A histidine sits partway along a largely helical patch on 8-oxo-dGTP diphosphatase from Micrococcales, offering a ring that a binder can either pack against or hydrogen-bond to. This enzyme is the target, and the binder is a 63-residue helical minibinder. Every structure and every effect on binding described here comes from computer prediction, not from experiment.

Target sequence: MTVVAALLVDDLVRPTRLLAARRSAPPELAGCWEFPGGKVEPGEDLVQALRRELREELGTELTLGDRLPAPHEEGWPLTGAWRMHLWWAVPQHRPEPLEDHDALRWLAPEDLHSVPWLRTNVAIVTAVAQRMLAG

Starting binder: DEREEIRERAVSLLREAKSLLKRFKAAGDRAGLALVYGLLYLLAQYMIASGDYEAFYEVFIED

A model of the two together, with the target as the first chain:
């Protein structure tokens, strides 16, 4: 069971900002922030799913970068058997919160801890922040 | 038992790392911030593997 998400940044070589998206639903998750993305559907490969989700949710195409290495081959652990794969990407158009989100925020890496991330994303946030700051 | 002691030490390290995060941010110390986020990542991986992720999350979201 696979989820894909984008690490949306301003630049793939030296990223200085990362886009966080605040969930609007369901009620128990509303107000928490996440990396935009979603579940892979039957017949899609991971990149197809990623491009579809970002088009649907944020109205943008992507210039894709590298996949963020995960601690396991099957990806970053989420709830249950769900696993997430993430790619660095630059949006080709200004992202807009079209579905599932009610706010977007570009954050500097030193401020990534300043929003209430989804519980399952927090370990990923620490890895992302470290990589952005080390670069 | 020894597992409980190790868990308590990991939580203590997590709180110290979180405190350093605030201090390095206030100082504008980019290298220090990178170091602390790297440490937080390693602690998160350890606590997930040991079944203590809830404790990690609770400290991470504290003010």
């Amino acid at each position: 069971m696979t989820v894909v998400a984008a690490l949306l940044v301003d630049d793939l070589v030296r990223p200085t900002r990362l886009l966080a998206a605040r969930r609007s639903a369901p009620p128990e998750l509303a107000g928490c922030w996440e990396f935009p993305g979603g579940k892979v559907e039957p017949g899609e490969d991971l990149v197809q799913a990623l491009r579809r989700e970002l088009r649907e949710e944020l109205g943008t195409e992507l210039t894709l970068g590298d996949r963020l290495p995960a601690p396991h081959e099957e990806g970053w652990p989420l709830t249950g058997a769900w696993r997430m794969h993430l790619w660095w990407a630059v949006p080709q158009h200004r992202p807009e919160p079209l579905e599932d989100h009610d706010a977007l925020r570009w954050l500097a890496p030193e401020d990534l801890h300043s929003v209430p991330w989804l519980r399952t994303n927090v370990a990923i946030v620490t890895a992302v922040a470290q990589r952005m700051l080390a670069g | 038992d020894e597992r409980e002691e190790i868990r308590e030490r990991a939580v203590s390290l997590l709180r110290e790392a979180k405190s350093l995060l605030k201090r390095f941010k206030a100082a504008g110390d980019r290298a220090g911030l990178a170091l602390v986020y790297g440490l937080l990542y390693l602690l998160a991986q350890y606590m997930i593997a040991s079944g203590d992720y809830e404790a990690f999350y609770e400290v991470f979201i504290e003010d």

The histidine is the target's His113. Nearby are its acidic Glu110 and Asp111, its basic Arg119, and a helical face running from Val122 to Leu133. The binder reaches this site with Leu21 and Lys25 on its first helix, residues 30 to 45 on its second, and residues 53 to 60 on its third. All substitutions are in the binder, and each design is compared with the parent sequence, the best one up to that point.

## Design 1: positions 40 and 60

With methionine in place of Leu40 and leucine in place of Phe60, predicted binding is weaker. In the parent, both residues touch target Thr126, and Phe60 also covers His113 and Val122. The variant has no reliable docked structure, and the loss cannot be assigned to either substitution.

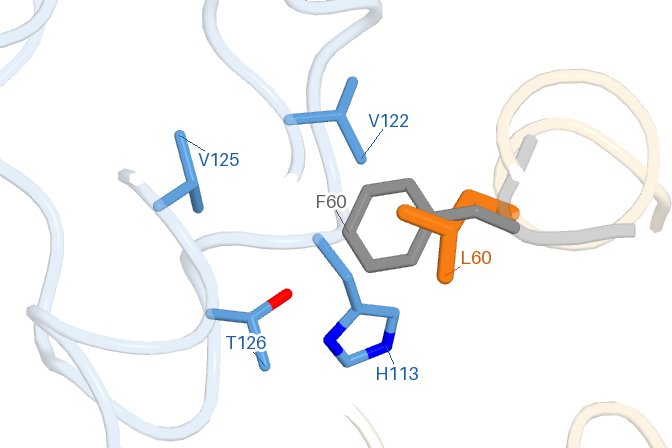
Leucine (orange) in place of Phe60 (gray), with target His113, Val122, Val125 and Thr126 (blue). Only one of the repeated predictions is pictured each time, with dashes for its possible hydrogen bonds; only those that persist from model to model count as bonds in the text.

## Design 2: position 44

Methionine in place of Ala44 leaves predicted binding about the same. The longer side chain keeps target Ala123 and reaches Trp76. Meanwhile, the binder's Tyr41 trades Trp76 for Gln130, and Leu40 leaves Thr126, so new and lost contacts may cancel. The parent is unchanged.

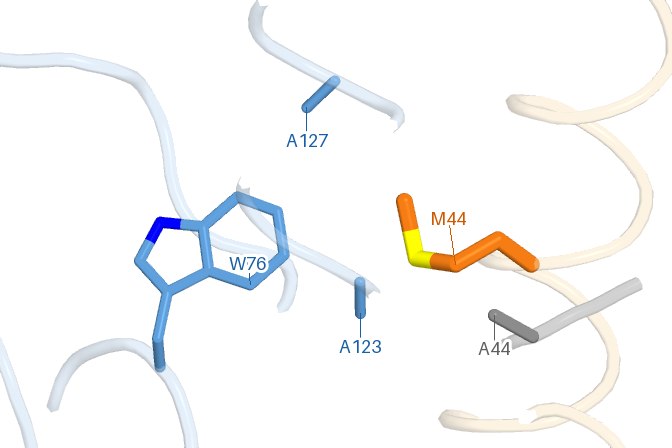
Methionine in place of Ala44, with target Trp76, Ala123 and Ala127.

## Design 3: position 38

Serine in place of Gly38 comes out behind in the prediction. The glycine only grazes target Gln130, and the variant finds no dependable placement. There may be little room for a side chain here, though the contacts do not show this.

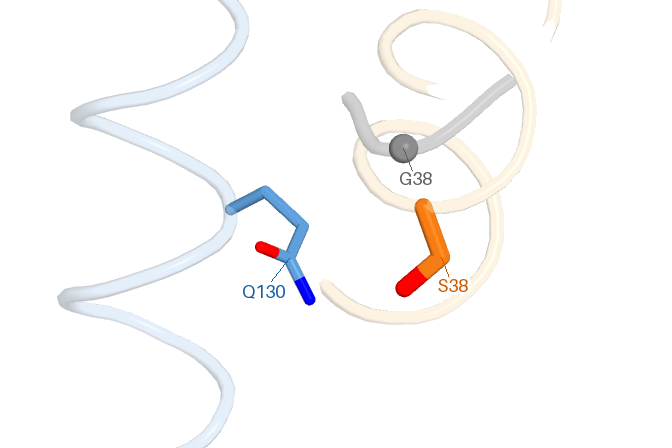
Serine in place of Gly38, with target Gln130.

## Design 4: positions 34 and 41

Tyrosine in place of Ala34 and proline in place of Tyr41 bring a large predicted loss. Ala34 lies against target Leu133, while Tyr41 spans Trp76, Thr126 and Ala127. No convincing complex emerges. A bulky ring could crowd the first site, and proline both removes the second ring and tends to break helices.

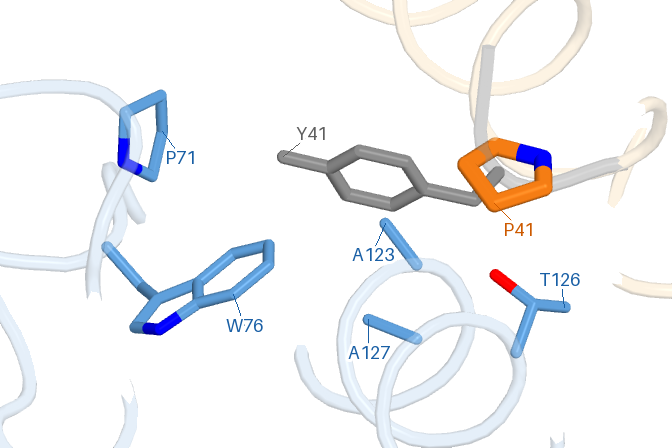
Proline in place of Tyr41, with target Trp76, Thr126 and Ala127.

## Design 5: positions 36 and 37

A binder with alanine in place of Val36 and isoleucine in place of Tyr37 is predicted to bind worse. Val36 has no consistent target contact, but Tyr37 hydrogen-bonds to target His113 and packs across Thr126, Ala129, Gln130 and Leu133. Short, branched isoleucine may not span that surface, although the variant's placement is too uncertain to tell.

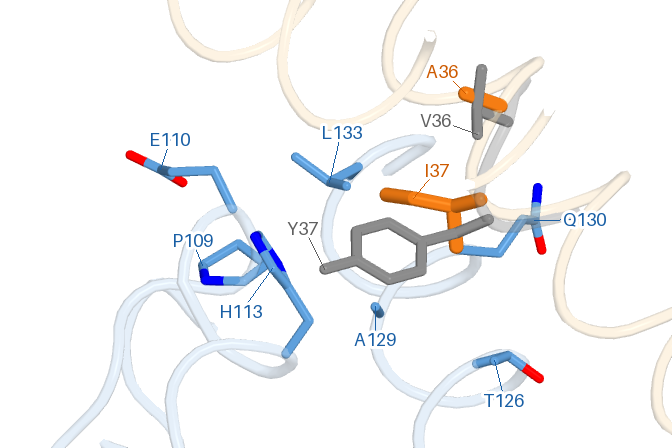
Isoleucine in place of Tyr37 and alanine in place of Val36, overlaid on the parent's pose, with target His113, Ala129, Gln130 and Leu133.

## Design 6: positions 21 and 54

Phenylalanine in place of Leu21 and aspartate in place of Glu54 make no appreciable difference to the prediction. The ring adds target Glu110 to the leucine's contact with His113, and the shorter acid keeps the salt bridge to target Arg119. Both seem tolerated, but neither is carried forward.

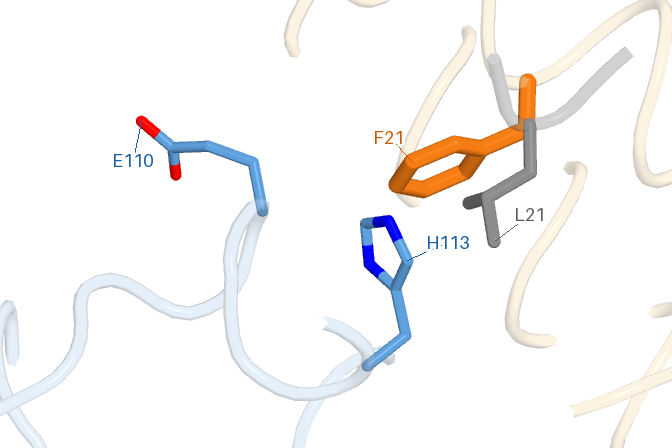
Phenylalanine in place of Leu21, with target Glu110 and His113.

## Design 7: position 40

Glutamine in place of Leu40 gives a predicted loss. The leucine rests on target Thr126, whereas the variant has no well-defined pose. Glutamine's amide is costly to bury without hydrogen-bond partners, which suggests that this position is better kept nonpolar.

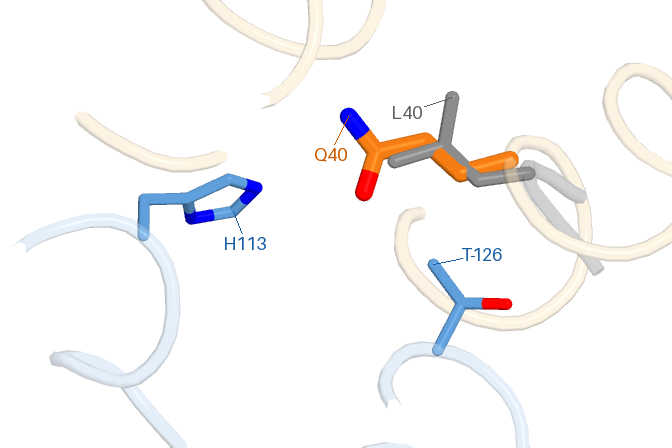
Glutamine in place of Leu40, with target His113 and Thr126.

## Design 8: positions 33 and 54

Methionine in place of Leu33, with aspartate in place of Glu54, comes out ahead in the prediction. Residue 33 still packs against target Glu110, residue 54 still pairs with Arg119, and the binder's Ala34 now touches Ala134. Flexible methionine may let the helix settle more closely, but such similar contacts explain little. Both substitutions enter the parent sequence.

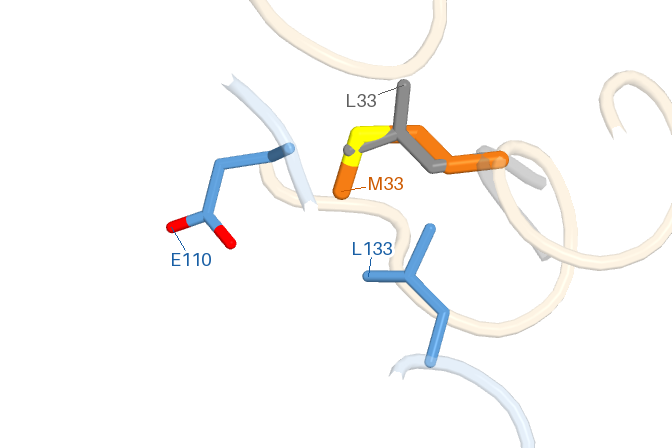
Methionine in place of Leu33, with target Glu110 and Leu133.

## Design 9: positions 21 and 53

With glutamate in place of Leu21 and aspartate in place of Tyr53, the design falls behind in the prediction. Tyr53 packs against target Arg119 and hydrogen-bonds to the backbone there and at Ala123. Aspartate exchanges all this for a salt bridge to Arg119, perhaps a poor trade. Glu21 also brings a negative charge close to target Glu110.

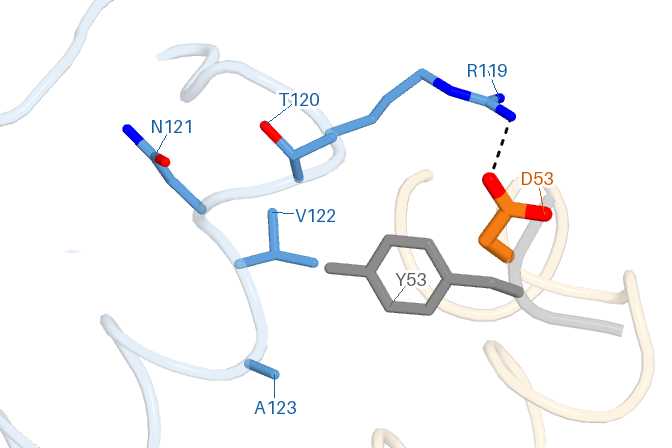
Aspartate in place of Tyr53, with target Arg119, Val122 and Ala123.

## Design 10: positions 40 and 60

Predicted binding is much weaker with tyrosine in place of Leu40 and leucine in place of Phe60. Both original residues meet target Thr126, and the variant cannot be docked with confidence. Tyrosine may be too large here, but leucine at 60, shared with design 1, could also contribute.

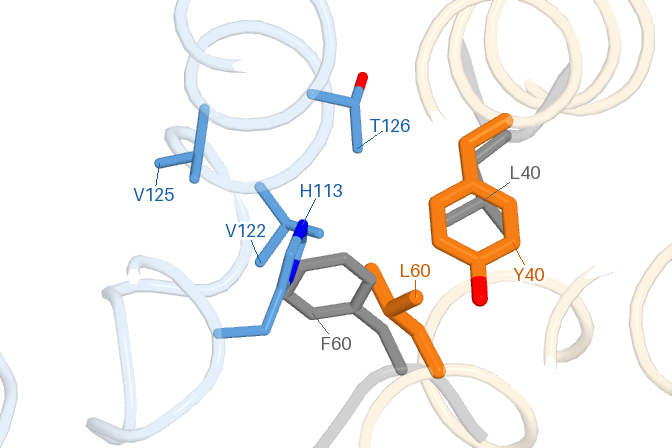
Tyrosine in place of Leu40 and leucine in place of Phe60, with target His113, Val122 and Thr126.

## Design 11: positions 34 and 41

Valine in place of Ala34 and alanine in place of Tyr41 put the design far behind in the prediction. No reliable pose remains. Alanine suits a helix but cannot cover target Trp76, Thr126 and Ala127 as the ring does, and valine may crowd target Leu133 and Ala134. As in design 4, the effects cannot be separated.

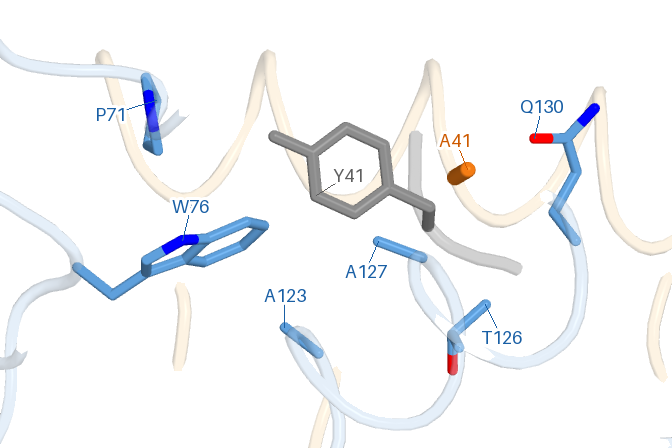
Alanine in place of Tyr41, with target Trp76, Thr126 and Ala127.

## Design 12: position 60

Methionine in place of Phe60 produces a large predicted gain. The ring touches target His113, Val122 and Thr126, while methionine touches only Val122. However, the binder's Tyr37 now packs on His113, and its Tyr53 and Phe56 on Ala123. A slimmer, flexible side chain plausibly lets these neighbours seat better. Met60 joins the parent sequence.

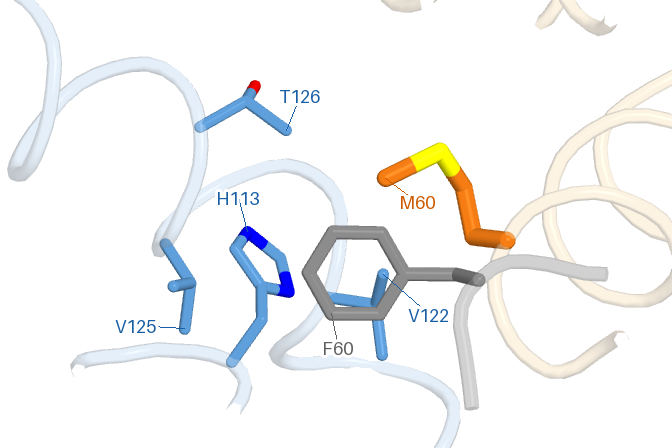
Methionine in place of Phe60, with target His113, Val122 and Thr126.

## Design 13: positions 21 and 44

The design with phenylalanine in place of Leu21 and methionine in place of Ala44 is predicted to bind better. Leu21 makes no lasting contact in this parent, whereas the ring reaches target Glu110 and Leu133. Met44 extends from target Ala123 to Thr126. Both appeared earlier in designs with no net effect, so their value may depend on each other or on intervening substitutions. Both are kept.

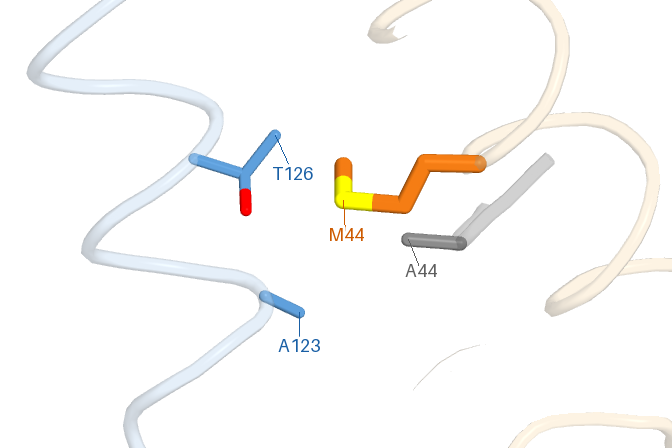
Methionine in place of Ala44, with target Ala123 and Thr126.

## Design 14: positions 34 and 37

Isoleucine in place of Ala34 and leucine in place of Tyr37 make predicted binding much weaker. Leucine keeps target Ala129, Gln130 and Leu133 but loses Thr126 and the hydrogen bond to His113. Ile34 adds target Ala134, yet the binder's Tyr41 leaves Thr126 and Gln130. Extra bulk at 34 may be lifting the helix away.

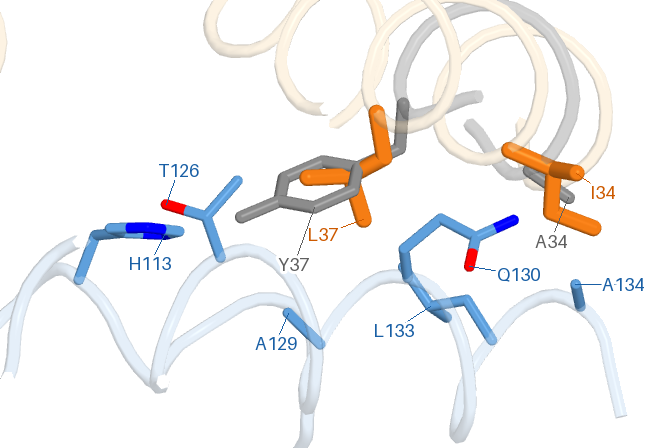
Leucine in place of Tyr37 and isoleucine in place of Ala34, with target His113, Thr126, Leu133 and Ala134.

## Design 15: positions 48 and 56

Valine in place of Ile48 and arginine in place of Phe56 result in a large predicted loss. Ile48 merely brushes target Ala123, while Phe56 packs on Val122 and Ala123. The variant's pose is unresolved, but a positive charge on this nonpolar patch, near target Arg119, is a plausible cause.

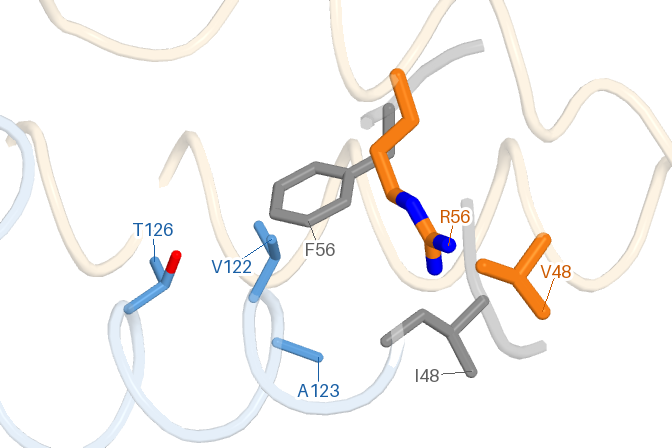
Arginine in place of Phe56 and valine in place of Ile48, with target Val122, Ala123 and Thr126.

## Design 16: positions 37 and 40

Predicted binding is stronger with methionine in place of Tyr37 and isoleucine in place of Leu40. Methionine gives up target Thr126 and the hydrogen bond to His113, but packs against the histidine while keeping Ala129, Gln130 and Leu133. Its unbranched chain may provide reach that leucine and isoleucine lack. Residue 40 only skims target Thr126 before and after, and the binder's Phe56 shifts onto that threonine. The pair passes into the parent sequence.

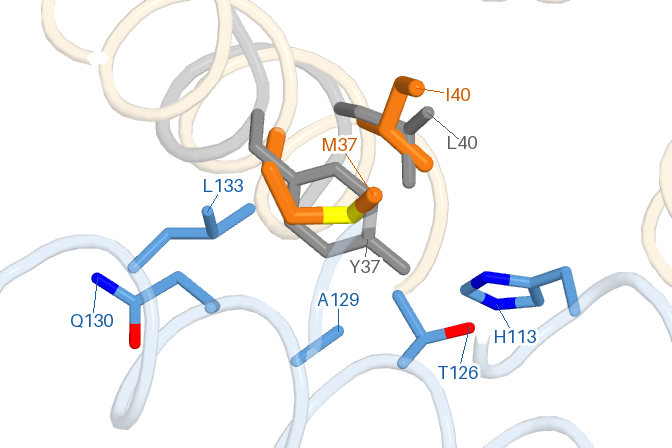
Methionine in place of Tyr37 and isoleucine in place of Leu40, with target His113, Thr126, Ala129, Gln130 and Leu133.

## Design 17: positions 33 and 57

Isoleucine in place of Met33, with tryptophan in place of Tyr57, comes out behind in the prediction. Residue 33 moves from target Glu110 to Leu133, which the binder's Phe21 stops touching, and Arg30 loses its hydrogen bond to the backbone of target Met132. Tryptophan meets the same target Arg119 and Val122 as tyrosine, so the rearrangement around 33 is the more visible suspect.

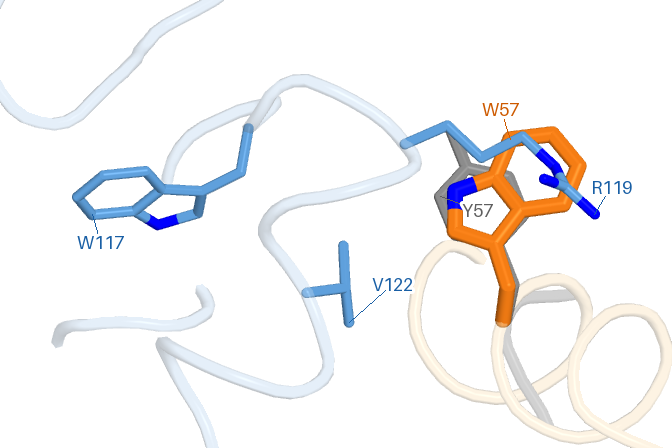
Tryptophan in place of Tyr57, with target Trp117, Arg119 and Val122.

## Design 18: positions 25 and 44

With asparagine in place of Lys25 and lysine in place of Met44, the binder is predicted to bind far worse. No trustworthy complex is found. Asparagine cannot form the lysine's salt bridge to target Asp111, and Lys44 would put a charge where methionine packs on target Ala123 and Thr126. Either could be costly.

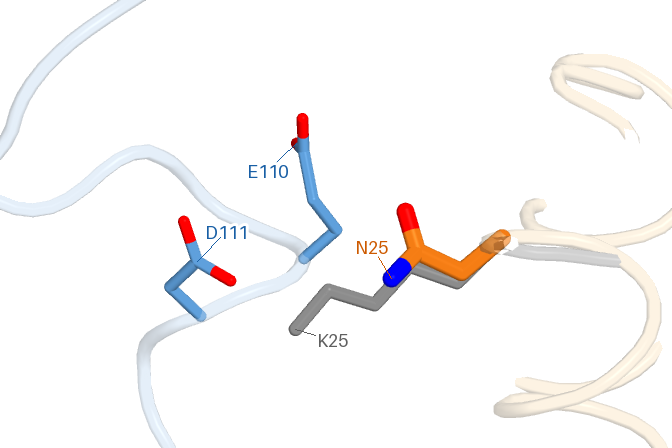
Asparagine in place of Lys25, overlaid on the parent's pose, with target Glu110 and Asp111.

## Design 19: positions 48 and 58

Phenylalanine in place of Ile48 and proline in place of Glu58 lead to a large predicted loss. The ring reaches target Pro77, but the salt bridge from residue 58 to target Arg119 disappears. Proline may also distort the third helix, where Tyr53 loses its hydrogen bond to target Ala123 and Phe56 leaves Thr126.

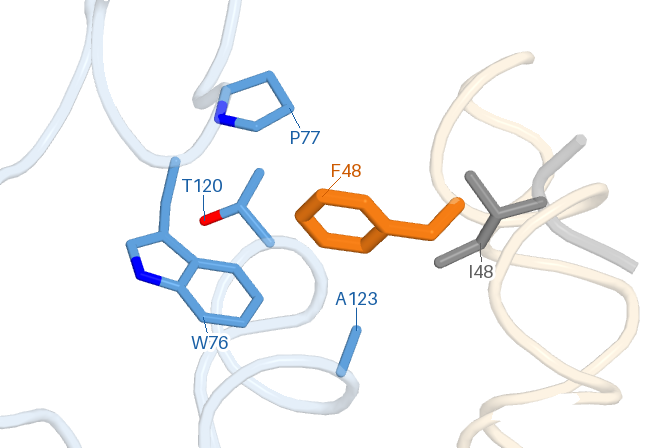
Phenylalanine in place of Ile48, with target Trp76, Pro77 and Ala123.

## What the predictions favor

Design 16 is the best overall, with a confidently modelled interface and much stronger predicted binding than the start. It carries Phe21, Met33, Met37, Ile40, Met44, Asp54 and Met60.

Final binder: DEREEIRERAVSLLREAKSLFKRFKAAGDRAGMALVMGLIYLLMQYMIASGDYDAFYEVMIED

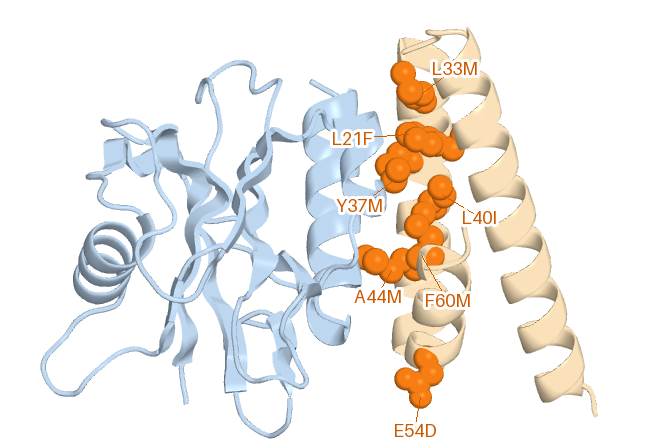
The final complex, with the target in pale blue, the binder in pale orange and the side chains that differ from the start as orange spheres.

The predictions favor a nonpolar centre made of adaptable side chains. Methionine at binder position 60, beside target Val122 and His113, is the only gain traced to a single substitution. The other gains come in pairs and support methionine at 37 across His113 and Leu133, at 44 over Ala123 and Thr126, and at 33 against Glu110. Around this centre, the favored binder has aromatic rings at 21, 41, 53, 56 and 57 and a branched aliphatic residue at 40. Complementary charges mark the edges, with Lys25 facing target Asp111 and acids at 54 and 58 facing target Arg119.

The predictions disfavor serine at 38 and glutamine at 40. On the less direct evidence of paired substitutions, they also argue against enlarging Ala34, branched aliphatic residues at 37, charges at 21, 44, 53 or 56, and proline in the contacting helices.